Side-chain changes in a nanobody directed at SqdX

The nanobody covers a largely helical surface of SqdX, a protein from an unclassified Faecalibacterium. Aromatic and aliphatic side chains on this surface lie among several arginines and beside polar loops. No experimental measurements are used: all structures and binding effects are computational predictions.

Target sequence: MTVEDRQKCRAALWHWKLIERQTDPRNLSWAQALRRTAAYYERRDPIRAGILKERYRRHRTEEQVLEELHIGRTTYQKANTDLMSTLAVYAAQEGAL

Starting nanobody: QVQLVESGGGLVQPGGSLRLSCAASGFTLSNYWVNWYRQVPGQGLEWVTSITTDGFTLYADSVKGRFTVSRDNPKSTVSLQMNSLKPEDTGVYYCMAVDAENLDIRHWGQGTQVTVSS

This is the structural model for those sequences.
Amino acid sequence: MTVEDRQKCRAALWHWKLIERQTDPRNLSWAQALRRTAAYYERRDPIRAGILKERYRRHRTEEQVLEELHIGRTTYQKANTDLMSTLAVYAAQEGAL
Amino acid sequence: QVQLVESGGGLVQPGGSLRLSCAASGFTLSNYWVNWYRQVPGQGLEWVTSITTDGFTLYADSVKGRFTVSRDNPKSTVSLQMNSLKPEDTGVYYCMAVDAENLDIRHWGQGTQVTVSS
């Protein structure tokens, strides 16, 4: 995953609630990619689903997320890498990347 | 010293235009997502628009088609062009910057007043 693609995925995650309110085609592609990413983890991985909710929809600080999910920084960093990679795959399939 | 400063606010008649500016000092704005919020009298803070580091833009429904956000990274500024202004656009406009690599680094400006009145 390129640096540019990673930054686009981070921007999409951070702006998720705003993206889902938009109606233009590119944002619809990102919204679908975000929905698929969330659906992938929803019942499969409570840590990654929790990060999606607490970090990217509620915009809690990293410290607050670590405390809420009872995880360490290394686990958090690995989980974020996984979220970015999964989102990038779906974003490419949806035509957003 | 890290600072964001808004400017360009003022009094304008309905249907008029204003151009707000958000200028950064003490840090590099090109690595930041920039957001505009407004504080409407008697109400909470309302998101208006956002612009990403690569120039992608998002707008609230209430301002879409009337407002245009843009950035000038060499000048460390973001501008908000506000056209067809309405009384309901009255408020204090704040810019806020989020570091795209460390999302906990967030800077707020002090705000600029926009008043749309006959």

Numbering is sequential along each chain and follows no antibody scheme. In the starting model, CDR1 and CDR3 meet around target Trp14, CDR2 reaches toward target Gln22 and Arg26, and CDR3 extends to target Arg55. Mutations are always in the nanobody. Each variant is built on and compared with the baseline, the best design so far.

1. Thr52Leu + Ala100Ser. Thr52 in CDR2 only grazes target Ala11 and His15, while Ala100 in CDR3 hydrogen-bonds through its backbone to target Arg10. In this variant, the predicted interaction is strengthened, and both mutations enter the baseline. Leu52 packs against target His15, and Ser100 keeps the backbone bond. Salt bridges also appear from binder Asp54 to target Arg26 and from binder Glu101 to target Arg10. The longer leucine plausibly fills spare room, although the two mutations cannot be credited separately.

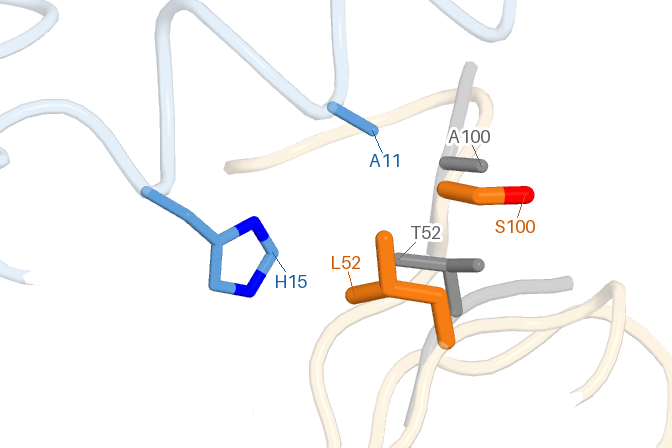
Thr52Leu + Ala100Ser near target Ala11 and His15, with old side chains in gray, new ones in orange and target residues in blue. The close-ups each come from a single predicted structure, whose polar contacts are dashed; the text counts only contacts that most of the models share.

2. Asn35His + Asp104Leu. Asn35 in CDR1 brushes target His15. Asp104 in CDR3 forms a salt bridge with target Arg55, rests on Thr61 and hydrogen-bonds to the backbone of Glu62, despite that residue's like charge. The computed verdict is a large loss. No reliable binding pose emerges. Leucine can supply neither polar interaction, a likely cost, though the bulkier histidine may contribute.

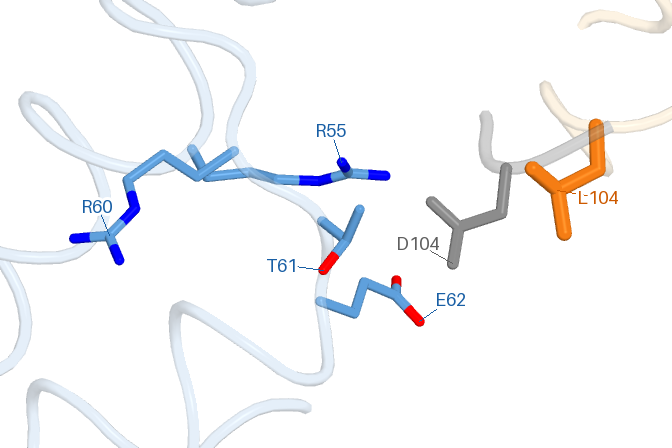
Asp104Leu with target Arg55, Arg60, Thr61 and Glu62.

3. Leu52Phe + Tyr59Phe. Leu52 lies against target His15, and Tyr59 in CDR2 makes a backbone hydrogen bond to target Gln22. If these mutations were made, binding would probably be compromised. Phe59 keeps the bond and Phe52 touches both target Ala11 and His15, but binder Asp54 loses its salt bridge. A rigid ring at position 52 may nudge the loop out of place.

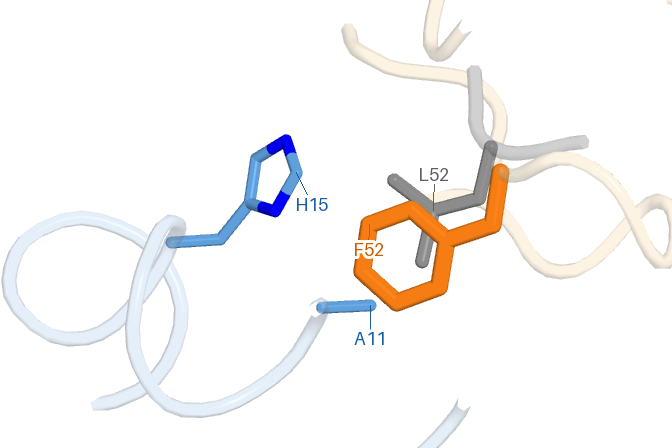
Leu52Phe with target Ala11 and His15.

4. Leu103Phe + Arg106Trp. In CDR3, Leu103 contacts target Arg10 and Trp14. Arg106 leans on target Trp14 and hydrogen-bonds to the backbone of target His59, close to the like-charged Arg55. The modelled interaction is greatly weakened. Phe103 retains the leucine's partners, but Trp106 finds no stable contact. Binder Val98 leaves target Trp14 and the Glu101 salt bridge disappears, suggesting that one or both rings disturb CDR3.

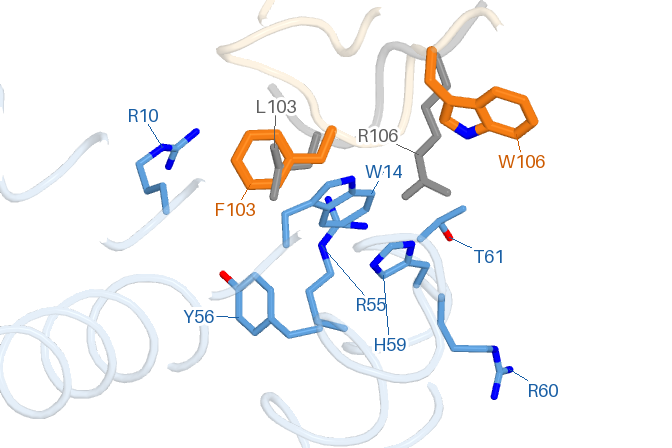
Leu103Phe + Arg106Trp with target Arg10, Trp14, Arg55 and His59.

5. Val98Ile + Leu103Phe. Both original CDR3 residues pack against target Trp14, with Leu103 also reaching target Arg10. The prediction is a large loss. These contacts persist and Phe103 additionally meets target Arg55, yet binder Asp54 and Glu101 lose their salt bridges. Phe103 is shared with the preceding variant, so crowding at this position is a reasonable suspicion.

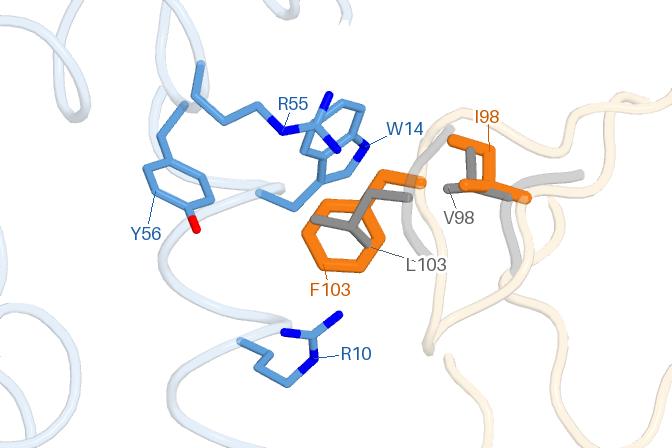
Val98Ile + Leu103Phe with target Arg10, Trp14, Arg55 and Tyr56.

6. Leu103Ile + Asp104Gln. Leu103 sits against target Arg10 and Trp14, and Asp104 pairs with target Arg55. With these mutations, binding would probably be severely compromised. Ile103 retains only target Trp14, and Gln104 merely skims target Glu62. Binder Val98 also loses its packing, and Arg106 its hydrogen bond. Removing the charge may release this end of CDR3, although branching at position 103 could also distort it.

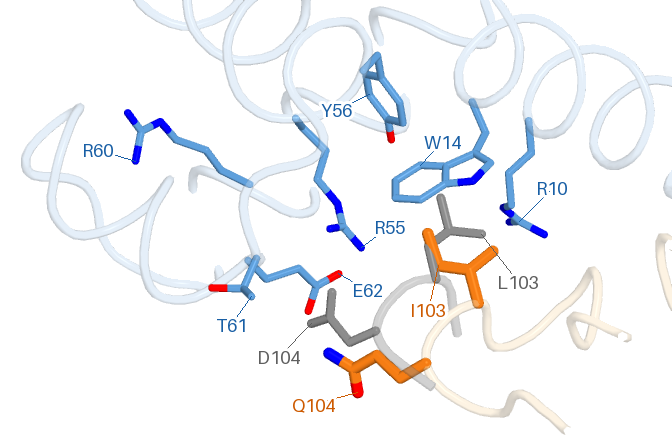
Leu103Ile + Asp104Gln with target Arg10, Trp14, Arg55 and Glu62.

7. Leu52Val + Leu58Asn. Both CDR2 leucines contact target His15, and Leu58 also covers target Ile19 and Gln22. The predicted interaction is much weaker. The nanobody cannot be placed with confidence. Shortening one side chain and making the other polar probably strips away much of the hydrophobic cover on this helix.

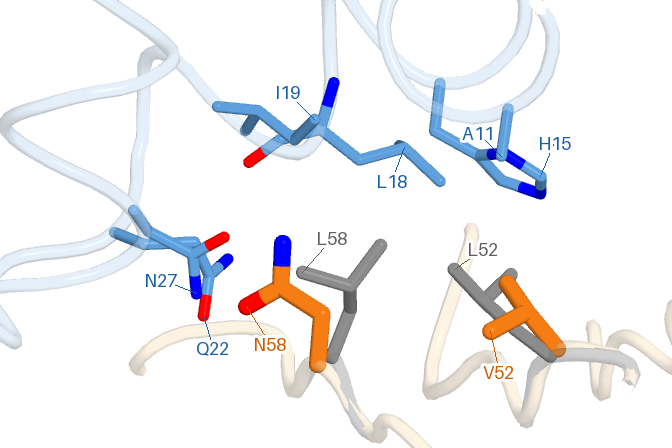
Leu52Val + Leu58Asn, laid onto the baseline pose, with target His15, Leu18, Ile19 and Gln22.

8. Ser50Met + Asp104Gln. Ser50 in CDR2 lightly touches target His15 and Leu18, while Asp104 holds the salt bridge to target Arg55. The computed result is a large loss. The pose shifts, with Met50 taking the place of Leu52 on target His15, and binder Leu52 and Phe56 moving toward target Lys8. Gln104 touches target Thr61 and bonds to the His59 backbone, but cannot form a salt bridge. Both added bulk and lost charge may matter.

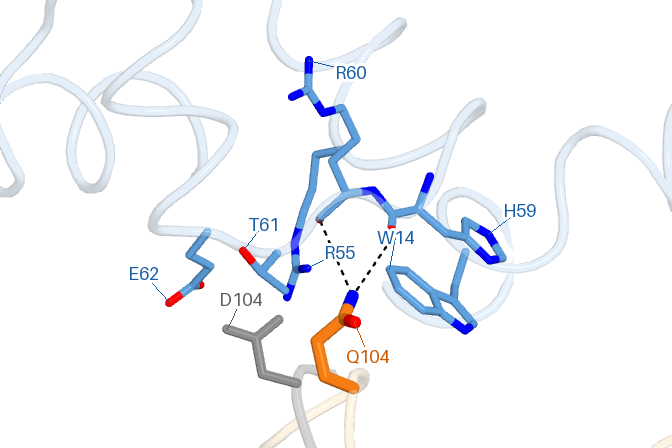
Asp104Gln with target Arg55, His59, Thr61 and Glu62.

9. Trp33His + Leu52Gly. Trp33 in CDR1 spans target Arg10, Ala11, Trp14 and His15, the last shared with Leu52. If both were replaced in this way, binding would probably be badly impaired. The model settles on no dependable pose. A smaller ring and a missing side chain likely hollow out the centre of the interface.

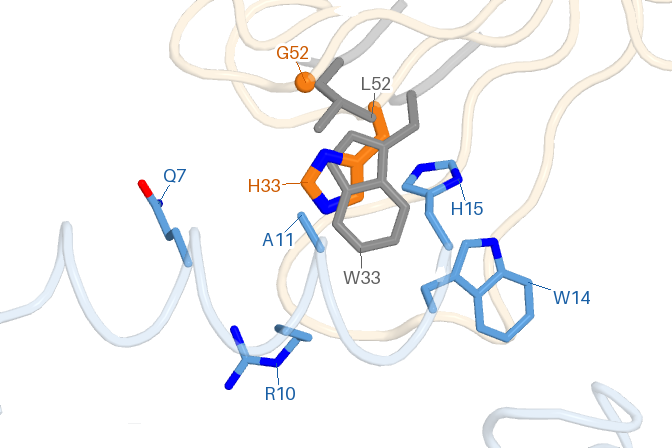
Trp33His + Leu52Gly with target Arg10, Ala11, Trp14 and His15.

10. Ser50Ile. The serine makes only glancing contact with target His15 and Leu18. In this variant, the modelled interaction is sharply weakened. Ile50 packs on target His15 and the pose shifts, separating binder Leu52 from that histidine and binder Asp54 and Phe56 from target Arg26. New hydrogen bonds from binder Asn35 and Asp61 do not compensate. This single mutation echoes Ser50Met and suggests that position 50 has room only for a small residue.

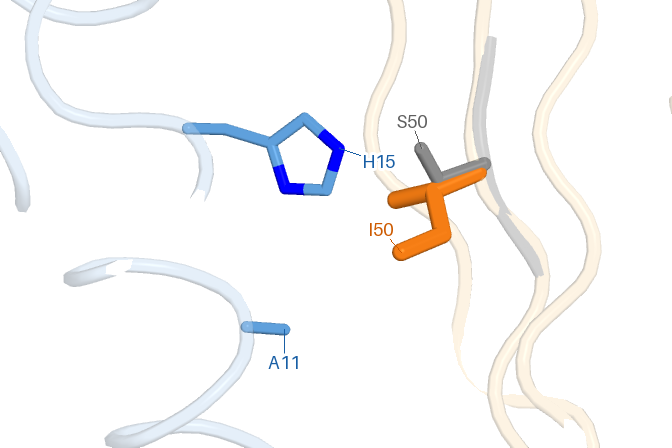
Ser50Ile with target Ala11 and His15, the baseline binder being laid onto the variant's pose.

11. Tyr59Gly + Arg106Thr. Tyr59 bonds through its backbone to target Gln22, and Arg106 contacts target Trp14 and His59. The predicted verdict is a heavy loss. Gly59 only brushes target Gln22 and Asn27, and Thr106 has no lasting contact. Since phenylalanine preserves the backbone bond and glycine does not, a large side chain at position 59 may steady the strand. The share due to Thr106 is unresolved.

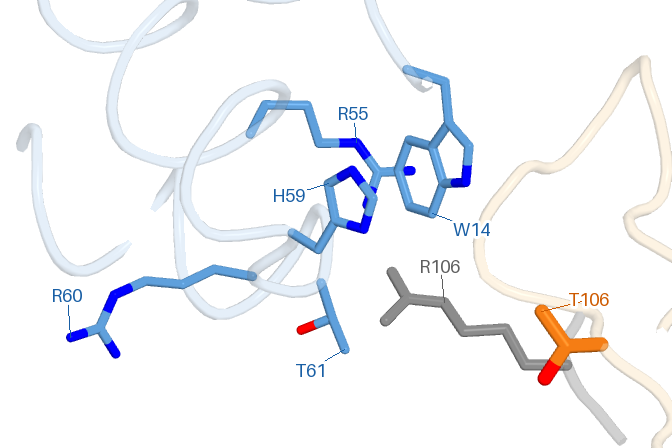
Arg106Thr with target Trp14, Arg55 and His59.

12. Glu101Asp + Arg106Pro. Glu101 in CDR3 hydrogen-bonds to target Gln7 and pairs with target Arg10, while Arg106 touches target Trp14 and His59. These mutations would probably reduce binding. Neither new residue engages the target consistently, and binder Val98 loses target Trp14. Aspartate keeps the charge but may be too short, and proline may constrain the loop.

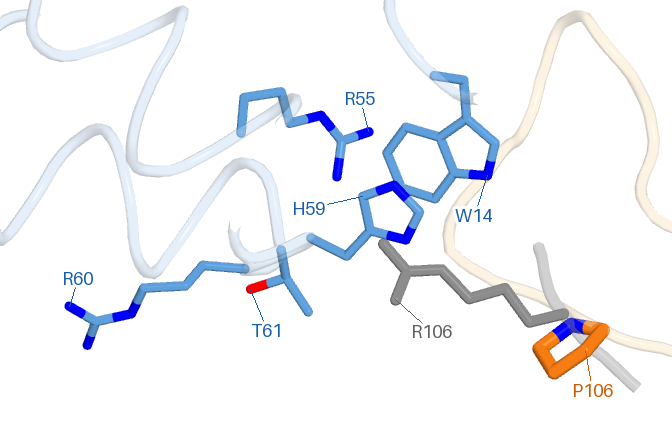
Arg106Pro with target Trp14, Arg55 and His59.

13. Asp54Gly. Asp54 in CDR2 forms a salt bridge with target Arg26. The predicted interaction is weakened. Gly54 makes no persistent contact, and binder Phe56 also parts from that arginine. In this baseline, the aspartate appears to hold the loop tip in place, through its charge or by being less flexible than glycine.

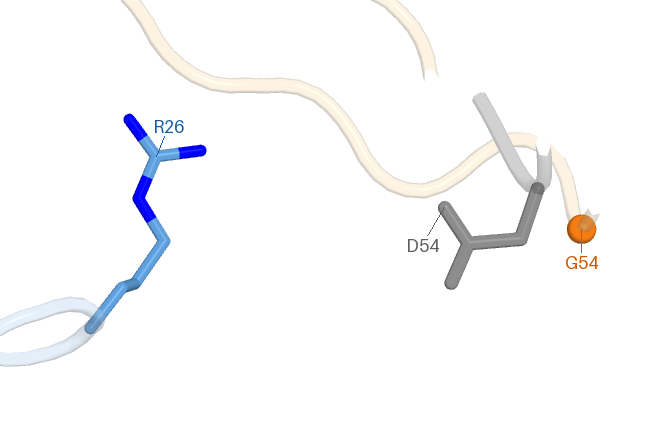
Asp54Gly with target Arg26.

14. Trp33Asp + Asp99Asn. Trp33 covers target Arg10, Ala11, Trp14 and His15, whereas Asp99 in CDR3 has no regular partner. The computed outcome is a large loss. No credible pose is found. Replacing a broad aromatic surface with a small charged group is the likelier cause, although Asp99 could help shape its loop.

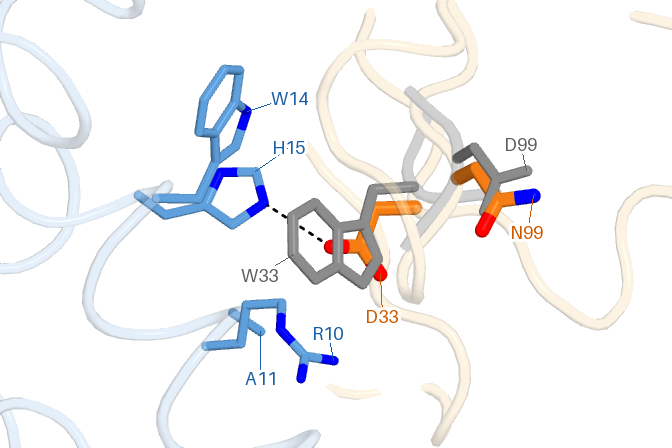
Trp33Asp + Asp99Asn with target Arg10, Ala11, Trp14 and His15.

15. Gly55Asp + Arg106Trp. Gly55 in CDR2 has no stable target contact. Arg106 touches target Trp14 and His59 and lies near target Arg55. If these mutations were made, binding would probably be improved, and both join the baseline. Asp55 grazes target Lys8 and Arg26, while Trp106 again finds no firm partner. Binder Leu52 and Phe56 gain target Ala11, and framework Trp47 gains target Arg21. Phe56 leaves target Arg26 and Asn27, and the Asp54 salt bridge is lost, so that bridge is evidently dispensable here. Better charge complementarity may explain the gain, as an acid arrives near basic residues and a repulsive arginine departs. Neither mutation is isolated, but the result points further toward Phe103 as the problem in variant 4.

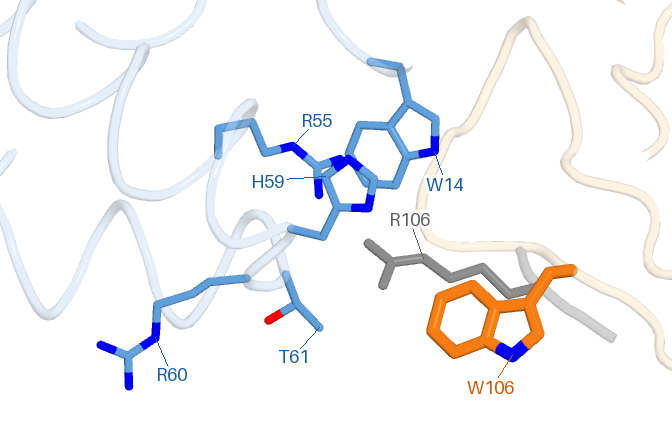
Arg106Trp with target Trp14, Arg55 and His59.

16. Glu101Asp + Asp104Gly. Glu101 now makes a backbone hydrogen bond to target Arg10, and Asp104 still contacts target Arg55, Thr61 and Glu62. The modelled interaction is greatly weakened. The pose becomes uncertain. Glycine removes the carboxylate and adds flexibility, which probably frees CDR3, and the shorter acid at position 101 may add to the effect.

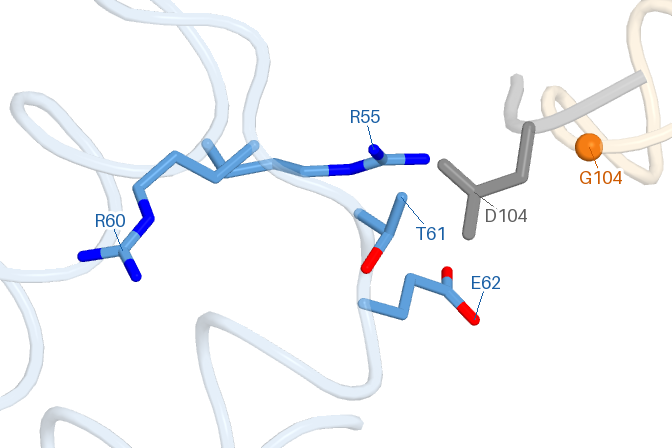
Asp104Gly with target Arg55, Arg60, Thr61 and Glu62.

17. Leu103Gln. In the current baseline, Leu103 packs against target Trp14. The predicted verdict is a gain, and the mutation is carried forward. Gln103 keeps that packing. Binder Glu101 recovers its salt bridge with target Arg10, while the backbone bonds from Ser100 and Glu101 to that arginine are lost. A slender chain with a polar tip may suit a tryptophan flanked by arginines better than leucine, isoleucine or phenylalanine does.

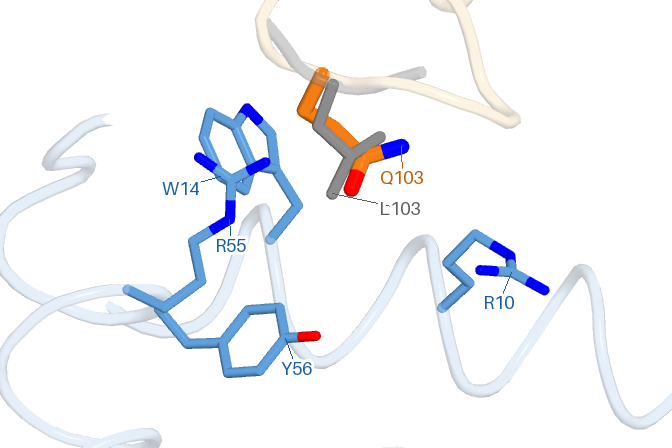
Leu103Gln with target Arg10, Trp14, Arg55 and Tyr56.

18. Asn35Gly + Asp104Ser. Asn35 is in marginal contact with target His15, and Asp104 remains paired with target Arg55. With these mutations, binding would probably be severely compromised. No trustworthy pose results. Serine can form hydrogen bonds but lacks the charge, a likely explanation, although glycine at position 35 could also loosen the nanobody's structure.

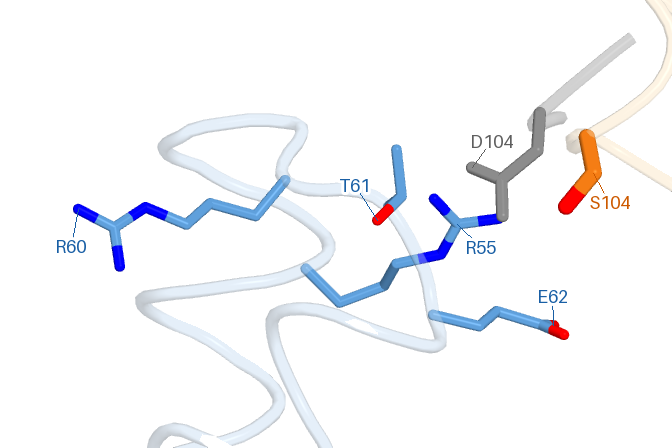
Asp104Ser with target Arg55, Arg60, Thr61 and Glu62.

The best design overall is variant 17, which carries Thr52Leu + Gly55Asp + Ala100Ser + Leu103Gln + Arg106Trp. It has a confidently modelled interface and is predicted to bind far better than the starting nanobody.

Final nanobody: QVQLVESGGGLVQPGGSLRLSCAASGFTLSNYWVNWYRQVPGQGLEWVTSILTDDFTLYADSVKGRFTVSRDNPKSTVSLQMNSLKPEDTGVYYCMAVDSENQDIWHWGQGTQVTVSS

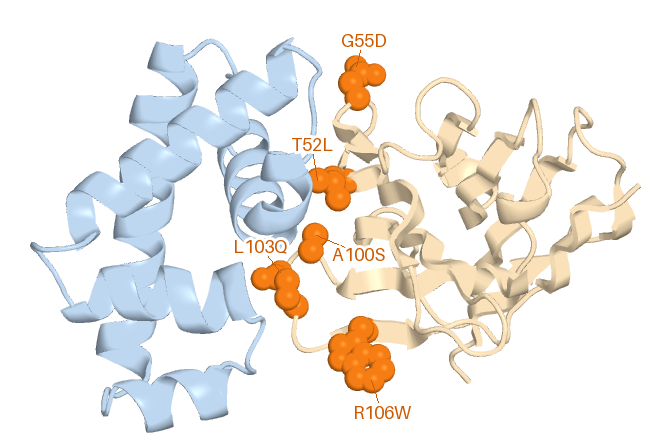
The whole final complex, with the target in pale blue, the binder in pale orange and side chains that differ from the start as orange spheres.

The predictions favor a hydrophobic cover over the target helix running from Arg10 to Ile19. Binder Trp33 supplies a broad ring across target Ala11, Trp14 and His15, with medium-sized aliphatic residues at positions 52 and 58 beside it. Binder Phe56 extends the cover to target Ala12, Ile19 and Trp30, and Trp47 to target Leu18 and Arg21. At the edge, the backbones of binder Thr57 and Tyr59 bond to target Asn27 and Gln22.

Around this core, the predictions favor acids facing the target's arginines: aspartate at binder position 104 for Arg55, and the longer glutamate at 101 for Arg10. Every variant lacking Asp104 fares far worse, although each also carries a second mutation. Glutamine is the preferred residue at position 103, beside target Trp14. Asp55 and Trp106 are supported only as a pair, and neither makes a firm contact.

The models argue against enlarging Ser50 and against glycine at position 54, each tested alone. Paired mutations also caution against shrinking Trp33, Leu52 or Tyr59, making position 58 polar, and placing phenylalanine at 52 or 103. Added contacts alone do not ensure a predicted gain, particularly when they displace neighbours that already fit.